The binder covered a patch of bacterial D,D-heptose 1,7-bisphosphate phosphatase made of helices, a short stretch of strand and a loop. Aromatic and aliphatic side chains lay among acidic and basic ones on this surface.

Target sequence: MRRAVFLDRDGVLNSNIWNPATGAYESPLRPEQFELLPKVISALHLLQDDGYLLFLVSNQPNYAKGKATMRTLDAIHRRLETAMLEACISFAAYYYCLHHPLVTGDCFCRKPSPYFLLKARDLFALDLRQSWMIGDRQTDIECGLAAGARTIGIGALFPPAAEADHIAADLWQAAQIIVRDLNS

Starting minibinder, 65 residues: MRYEMQSAPMIEKNADGNYVVFLTAARRTDDGGSWEPEPLSDDKKVFKTFSDVRDALEELERLLR

Predicted structure:
Amino acid sequence: MRRAVFLDRDGVLNSNIWNPATGAYESPLRPEQFELLPKVISALHLLQDDGYLLFLVSNQPNYAKGKATMRTLDAIHRRLETAMLEACISFAAYYYCLHHPLVTGDCFCRKPSPYFLLKARDLFALDLRQSWMIGDRQTDIECGLAAGARTIGIGALFPPAAEADHIAADLWQAAQIIVRDLNS
Amino acid sequence: MRYEMQSAPMIEKNADGNYVVFLTAARRTDDGGSWEPEPLSDDKKVFKTFSDVRDALEELERLLR
């Protein structure tokens, strides 16, 4: 069975964007705002070279909220996909949830639901107990735990979730924790 | 055991570089457990394949509403 790393997008791969209108850090609303965080490419190479399959699992509710068009969400995704291709990083899948509970109601795929992790398990024959979920939000850690995966909380802009198995300042540190665990 | 079921449209890029819009399904126990993939459902419900991503996104958007 194969091993995987499941990655949140915003705050793990790319910068969150300060929105002065809402007073919060948010997902990019335009493709020009999409920017990889430092050392992300190096971190992903470290994971890929250690034999992990890479998956994106991201909640993008701005479509449901009417704050972003489908074209805008696709344009942002294409900047990520292009950056990965240019860096020779191969994601096995990119999973997005476009729902929001207060707008579109309950859904089966929005984190903390483990749906996409369990779907990837079945499609790629993964051992989730040897796999990892990395995110900067409480819901990412809850998602990983519900799937039976190991978890790393990124403690940059937001306090790291207390229930995470490990805490890292960024993806580079998270990747080092992963490759040095039991496999090093 | 009784299950609650939901389905939703999804999009992915296939090995030929085309965009496939398909239906996927999930289940959970009726006591509020975690959502899991519905066995035997995913690859049987291909709705449409598109060469242009804009056409695929329009179809996905139509199905999400």
């Amino acid at each position: 069975m194969r091993r995987a790393v499941f990655l949140d997008r915003d705050g793990v791969l790319n910068s969150n964007i300060w929105n002065p209108a809402t007073g919060a850090y948010e997902s990019p609303l335009r493709p020009e705002q999409f920017e990889l965080l430092p050392k992300v490419i190096s971190a992903l190479h470290l994971l890929q070279d250690d034999g992990y399959l890479l998956f994106l699992v991201s909640n993008q509710p701005n479509y449901a909220k009417g704050k972003a068009t489908m074209r805008t969400l696709d344009a942002i995704h294409r900047r990520l996909e292009t950056a990965m291709l240019e860096a020779c990083i191969s994601f096995a899948a990119y999973y997005y949830c476009l729902h929001h509970p207060l707008v579109t109601g309950d859904c089966f795929c929005r984190k903390p639901s483990p749906y996409f992790l369990l779907k990837a398990r079945d499609l790629f024959a993964l051992d989730l107990r040897q796999s990892w979920m990395i995110g900067d939000r409480q819901t990412d850690i809850e998602c990983g735990l519900a799937a039976g995966a190991r978890t790393i909380g990124i403690g940059a802009l937001f306090p790291p979730a207390a229930e995470a198995d490990h805490i890292a300042a960024d993806l580079w540190q998270a990747a080092q924790i992963i490759v040095r665990d039991l496999n090093s | 055991m009784r299950y609650e079921m939901q389905s939703a449209p999804m999009i992915e890029k296939n090995a030929d570089g085309n965009y496939v819009v398909f239906l996927t399904a999930a289940r959970r126990t009726d006591d509020g457990g975690s959502w899991e993939p519905e066995p035997l459902s995913d690859d049987k419900k291909v709705f449409k394949t598109f060469s242009d991503v804009r056409d695929a996104l329009e179809e996905l958007e139509r199905l999400l509403r």

All structures and effects on binding came from computational prediction, so they are plausible estimates and not measurements. Each candidate was made from the best design so far and compared with it.

The first candidate, N14D, was predicted to improve binding. The starting design had no reliable placement on the target, and the new aspartate, in the binder's first strand, made no consistent contact, so the contacts did not explain the gain. The edit was kept.

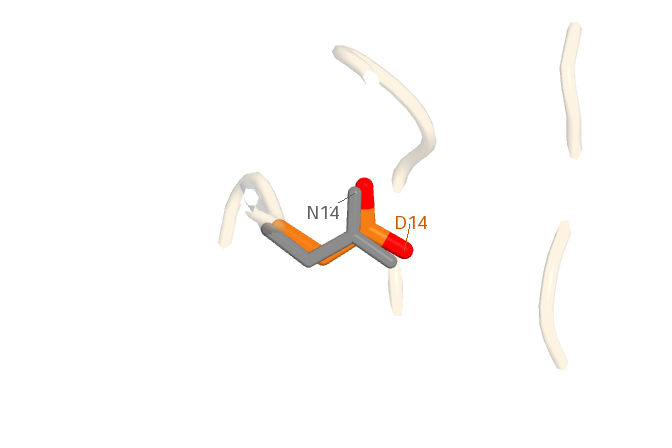
Close-up of N14D, with the old side chain gray and the new one orange; target residues, blue in close-ups, are too distant to appear here. Throughout, dashed lines are the polar contacts of just the one model drawn; the description keeps to bonds found in a majority of the models.

T24A was predicted to boost binding greatly and was carried forward. In the binder's second strand, threonine had rested against target F108 and Y115 and hydrogen-bonded to the tyrosine. Alanine only grazed the two rings, and the backbone of binder A25 also lost its hydrogen bond to Y115. In exchange, binder M10 settled against target F108 and C109, and binder E12 formed a salt bridge with target K119. The smaller side chain probably let the sheet sit in a way that engaged its first strand.

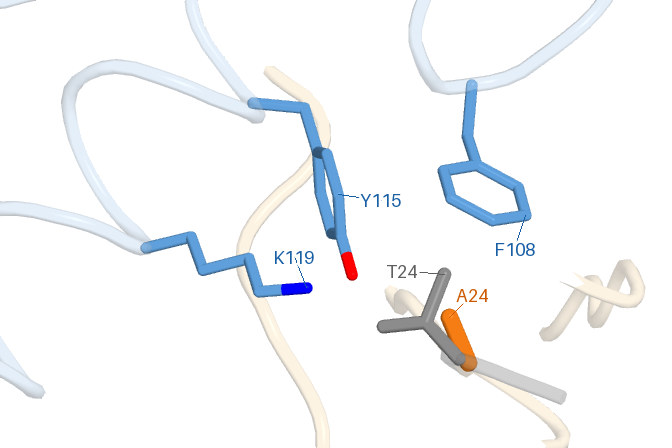
T24A beside target F108, Y115 and K119.

M10L was predicted to impair binding severely. The first-strand methionine had nestled against target F108, C109 and F116, whereas the leucine variant could not be placed reliably. Both side chains are hydrophobic, but flexible, unbranched methionine may have fitted these rings in a way that leucine could not.

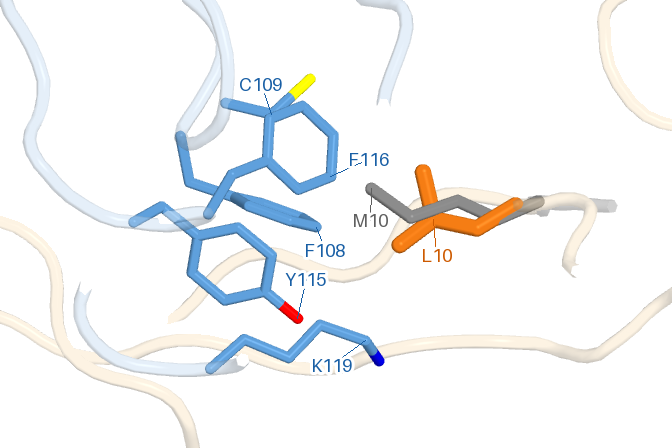
M10L with target F108, C109, Y115, F116 and K119.

With S7I, predicted binding diminished sharply. Serine, also in the first strand, had only brushed target F108, yet its replacement left the arrangement of the complex uncertain. So light a contact explained little, though a bulky, branched side chain may have lacked room.

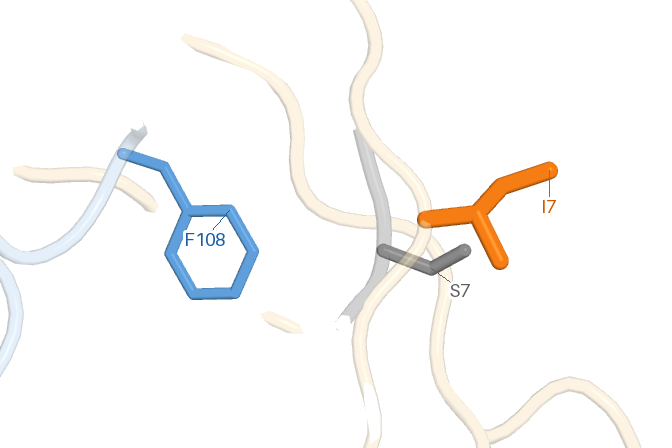
S7I overlaid on the earlier design's pose, near target F108.

The pair S7P/F47R was predicted to impair binding greatly, and no dependable complex emerged. Binder S7 had lain at the edge of target F108, while binder F47, in the third strand, had no lasting target contact. Proline can disrupt a strand, and replacing phenylalanine with a charged residue can destabilize a fold, so either edit could have been responsible.

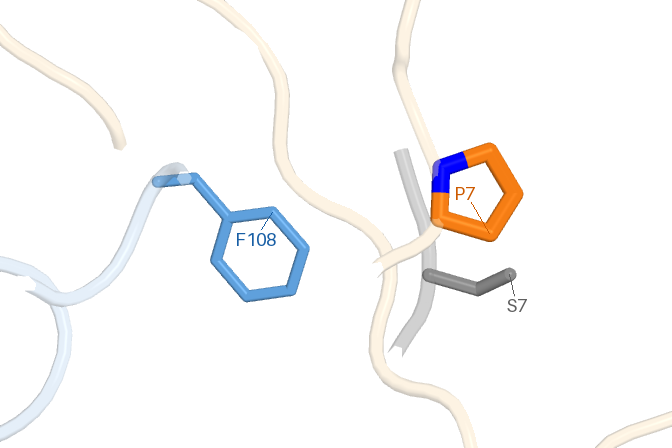
S7P next to target F108.

E36F was predicted to diminish binding. This binder loop position leaned on target L118 both before and after the edit, and binder M10 gained a contact with target Y115. The contacts did not account for the decline, although glutamate may have better suited the nearby basic residues of the target.

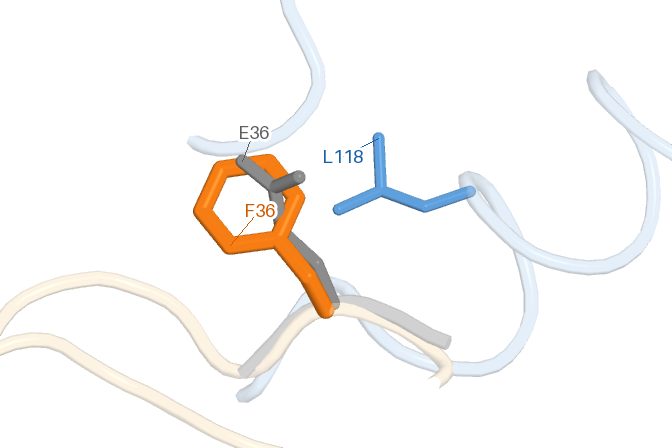
E36F alongside target L118.

L57F left predicted binding essentially unchanged and was not kept. From the binder's helix, leucine had touched target M70 and D74, and phenylalanine reached H77 as well. Binder Y19 gained a hydrogen bond to target E81, and binder V53 and R54 met target R78 and D74, respectively, while binder L60 left target M70. The added contacts brought no evident net benefit.

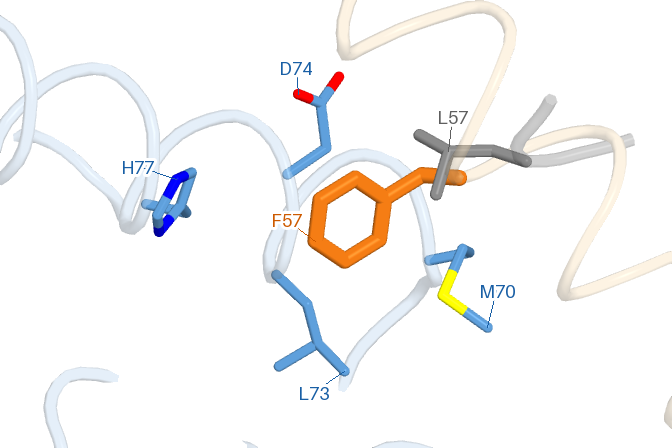
L57F with target M70, L73, D74 and H77.

A26L was predicted to diminish binding substantially. The second-strand alanine had sat against target F108 and Y115, and with leucine the binder had no well-defined position. A methyl group may have been all that fitted between the sheet and those rings.

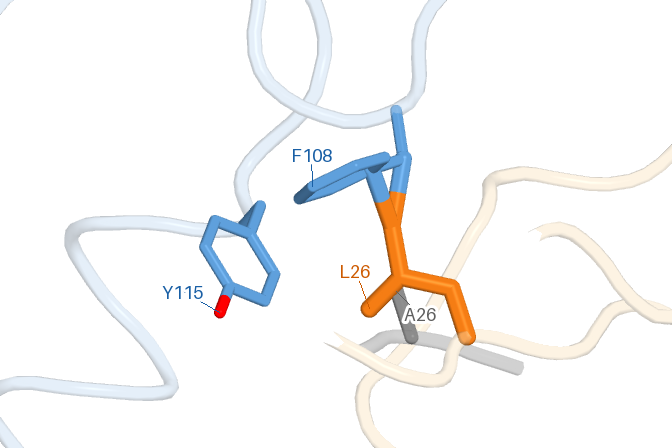
A26L beside target F108 and Y115.

For P37D, the prediction was severely impaired binding. The binder's loop proline had lain against target Y115, L118 and K119, but the aspartate variant found no reliable fit. Despite the nearby lysine, a carboxylate apparently could not replace proline's nonpolar ring or its restraint on the backbone.

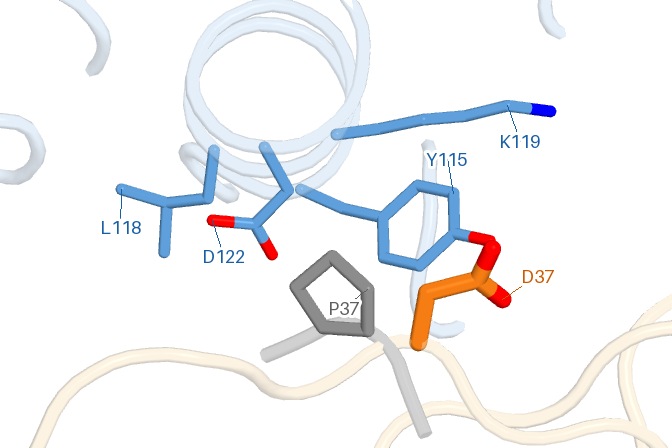
P37D superimposed on the earlier design's pose, with target Y115, L118, K119 and D122.

A26R was predicted to impair binding markedly. Alanine's contacts with target F108 and Y115 gave way to an uncertain complex. Arginine can stack on aromatic rings, but its sharing leucine's fate suggested that size mattered more here than polarity.

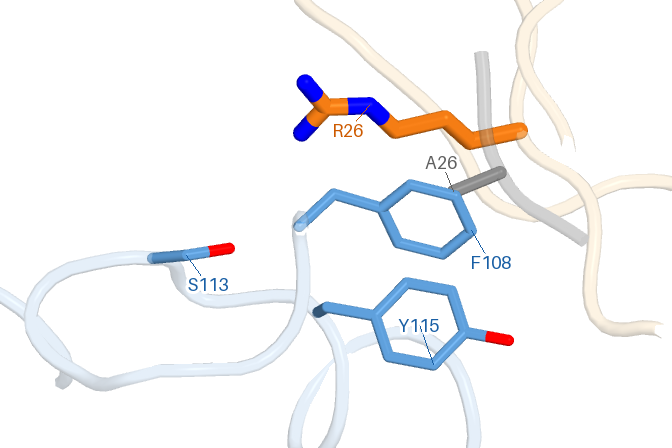
A26R with target F108, S113 and Y115.

E12S greatly diminished predicted binding. The first-strand glutamate had formed a salt bridge with target K119, which short, neutral serine could not reproduce. The binder lost its defined placement, suggesting that the charge pair helped to anchor it.

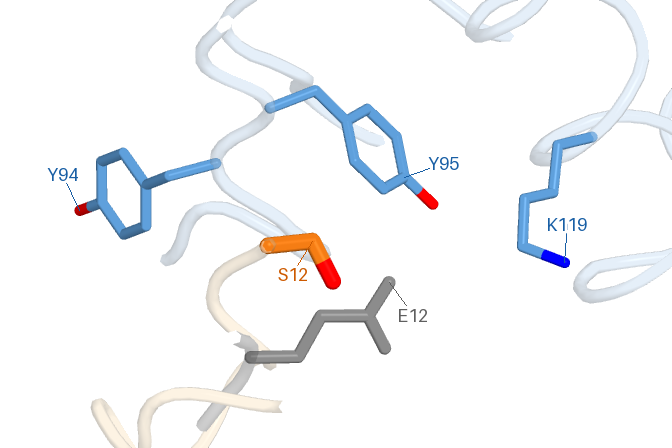
E12S near target Y94, Y95 and K119.

Together, W35R/L64V were predicted to impair binding heavily, leaving no trustworthy arrangement of the two chains. Binder W35, in the loop, had pressed against target F108, while binder L64, in the helix, had just skimmed target Y63 and M70. Lost aromatic packing was a plausible cause, but neither edit was tried alone.

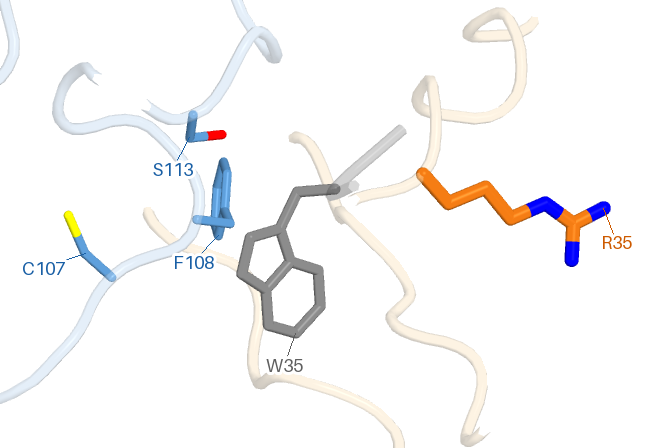
W35R laid over the earlier design's pose, with target C107, F108 and S113.

L60V was predicted to diminish binding steeply. Leucine had reached from the binder's helix to target M70, whereas valine made no persistent target contact. Valine is shorter and less favorable in helices, so it may have disturbed the binder's own packing as well as the interface.

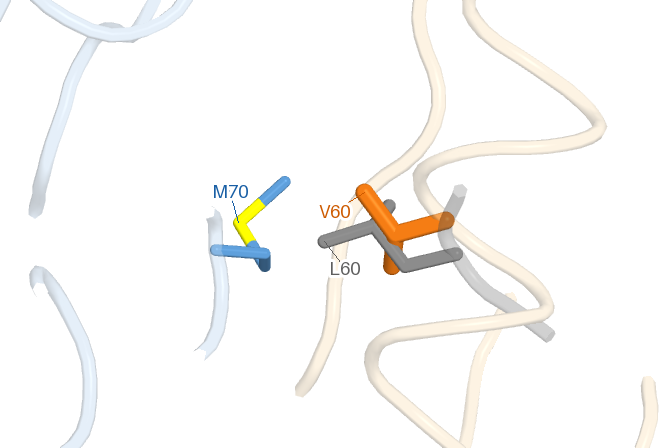
L60V and target M70.

E36's neighbor in the binder loop was edited again in P37I, which was predicted to impair binding greatly. Proline's fit against target Y115, L118 and K119 was replaced by no clear binding mode. Since hydrophobic isoleucine fared like aspartate, the position probably depended on proline's compact shape or rigidity.

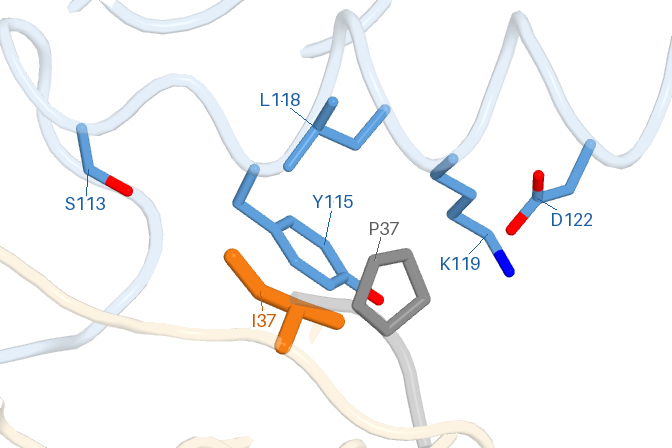
P37I among target S113, Y115, L118, K119 and D122.

The candidate E12D/L60I was predicted to diminish binding. Binder D12 kept the salt bridge with target K119, but binder I60 had no stable hold on target M70, and binder E61 no longer rested on target Y63. New contacts from binder M10 to target Y115 and, through a salt bridge, from binder R28 to target D106 did not compensate. The shorter acid, the altered branching in the helix, or both could have been at fault.

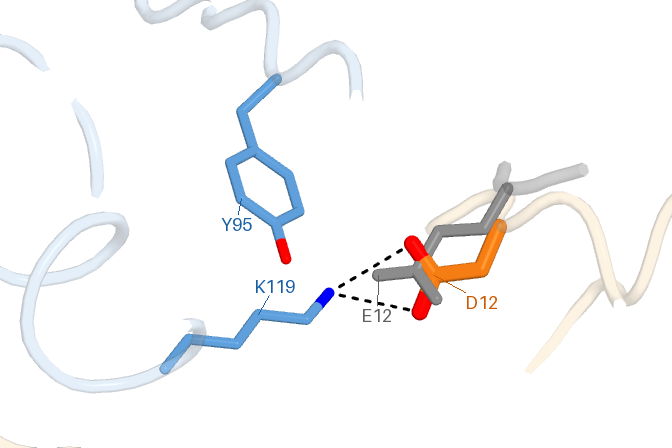
E12D with target Y95 and K119.

K13Y/S34V was predicted to boost binding, and both edits were retained. In the first strand, lysine had paired with target E81 but also lain near the like charge of target R78. Tyrosine gave up that salt bridge, hydrogen-bonded to target D74 and lay against target H77, R78 and Y96. In the loop, valine contacted target P114 as serine had, but with a more nonpolar surface.

Elsewhere, binder I11 met target M70, binder E12 met target Y95, and the backbone of binder G17 hydrogen-bonded to target R78. The binder's helix lost contacts from L57, L60 and E61 to target D74, M70 and Y63, respectively. Relief of repulsion, new aromatic packing and a better match to the proline may all have contributed, but the two edits were not separated.

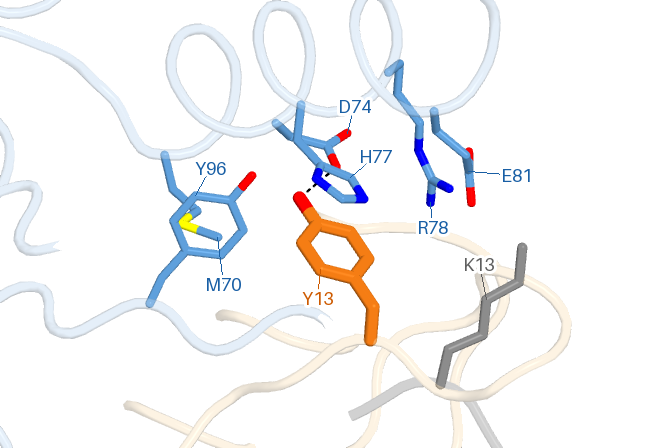
K13Y with target M70, D74, H77, R78, E81 and Y96.

G17K/Y19R was predicted to impair binding severely. In the second strand, the glycine backbone had hydrogen-bonded to target R78, while the tyrosine had rested on target D74 and hydrogen-bonded to both D74 and R78. The variant had no convincing placement. Added positive charge near R78, loss of the tyrosine or loss of glycine's backbone freedom could each have been the reason.

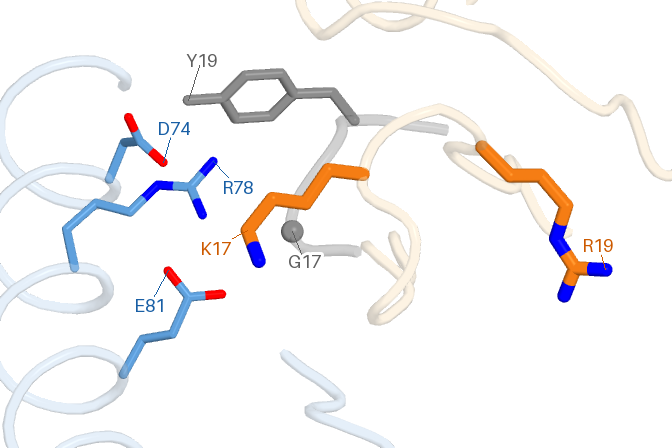
G17K/Y19R overlaid on the earlier design's pose, with target D74, R78 and E81.

The best design overall carried K13Y/N14D/T24A/S34V. These edits were predicted to improve binding greatly over the start, and the interface was modelled with confidence.

Final sequence: MRYEMQSAPMIEYDADGNYVVFLAAARRTDDGGVWEPEPLSDDKKVFKTFSDVRDALEELERLLR

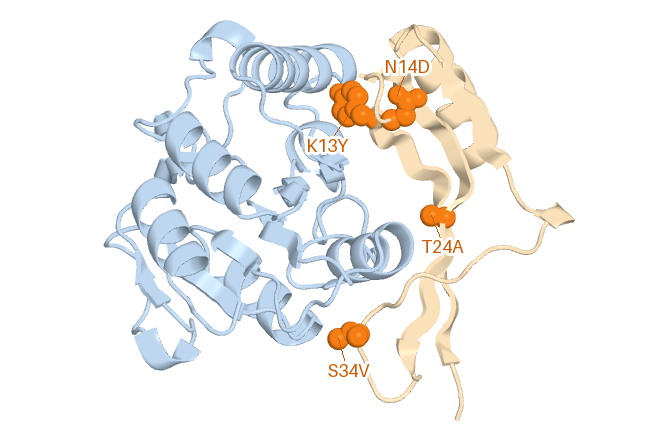
The whole final complex, with the target pale blue, the binder pale orange and the side chains that differ from the start as orange spheres.

The predictions favored a binder that fitted closely around target F108 and its aromatic neighbors Y115 and F116, using small alanines at binder positions 24 and 26 and a flexible methionine at 10, supported by Q6, A8 and W35. They favored proline at 37 against target Y115, L118 and K119, and glutamates at 12 and 36, which in the final design paired with target K119 and R121. Around target D74 and R78, the preferred design offered tyrosines at 13 and 19 and glycine at 17, and it set valine at 34 against target P114, although these positions were tested only in paired edits. Aspartate at 14, serine at 7 and leucine at 60 were also preferred, despite little direct part in the final interface.

The changes to avoid, by these predictions, were added bulk where the sheet met the target's rings, branched replacements at binder positions 7, 10 and 37, valine at 60, removal of the acid at 12, and probably positive charge near target R78.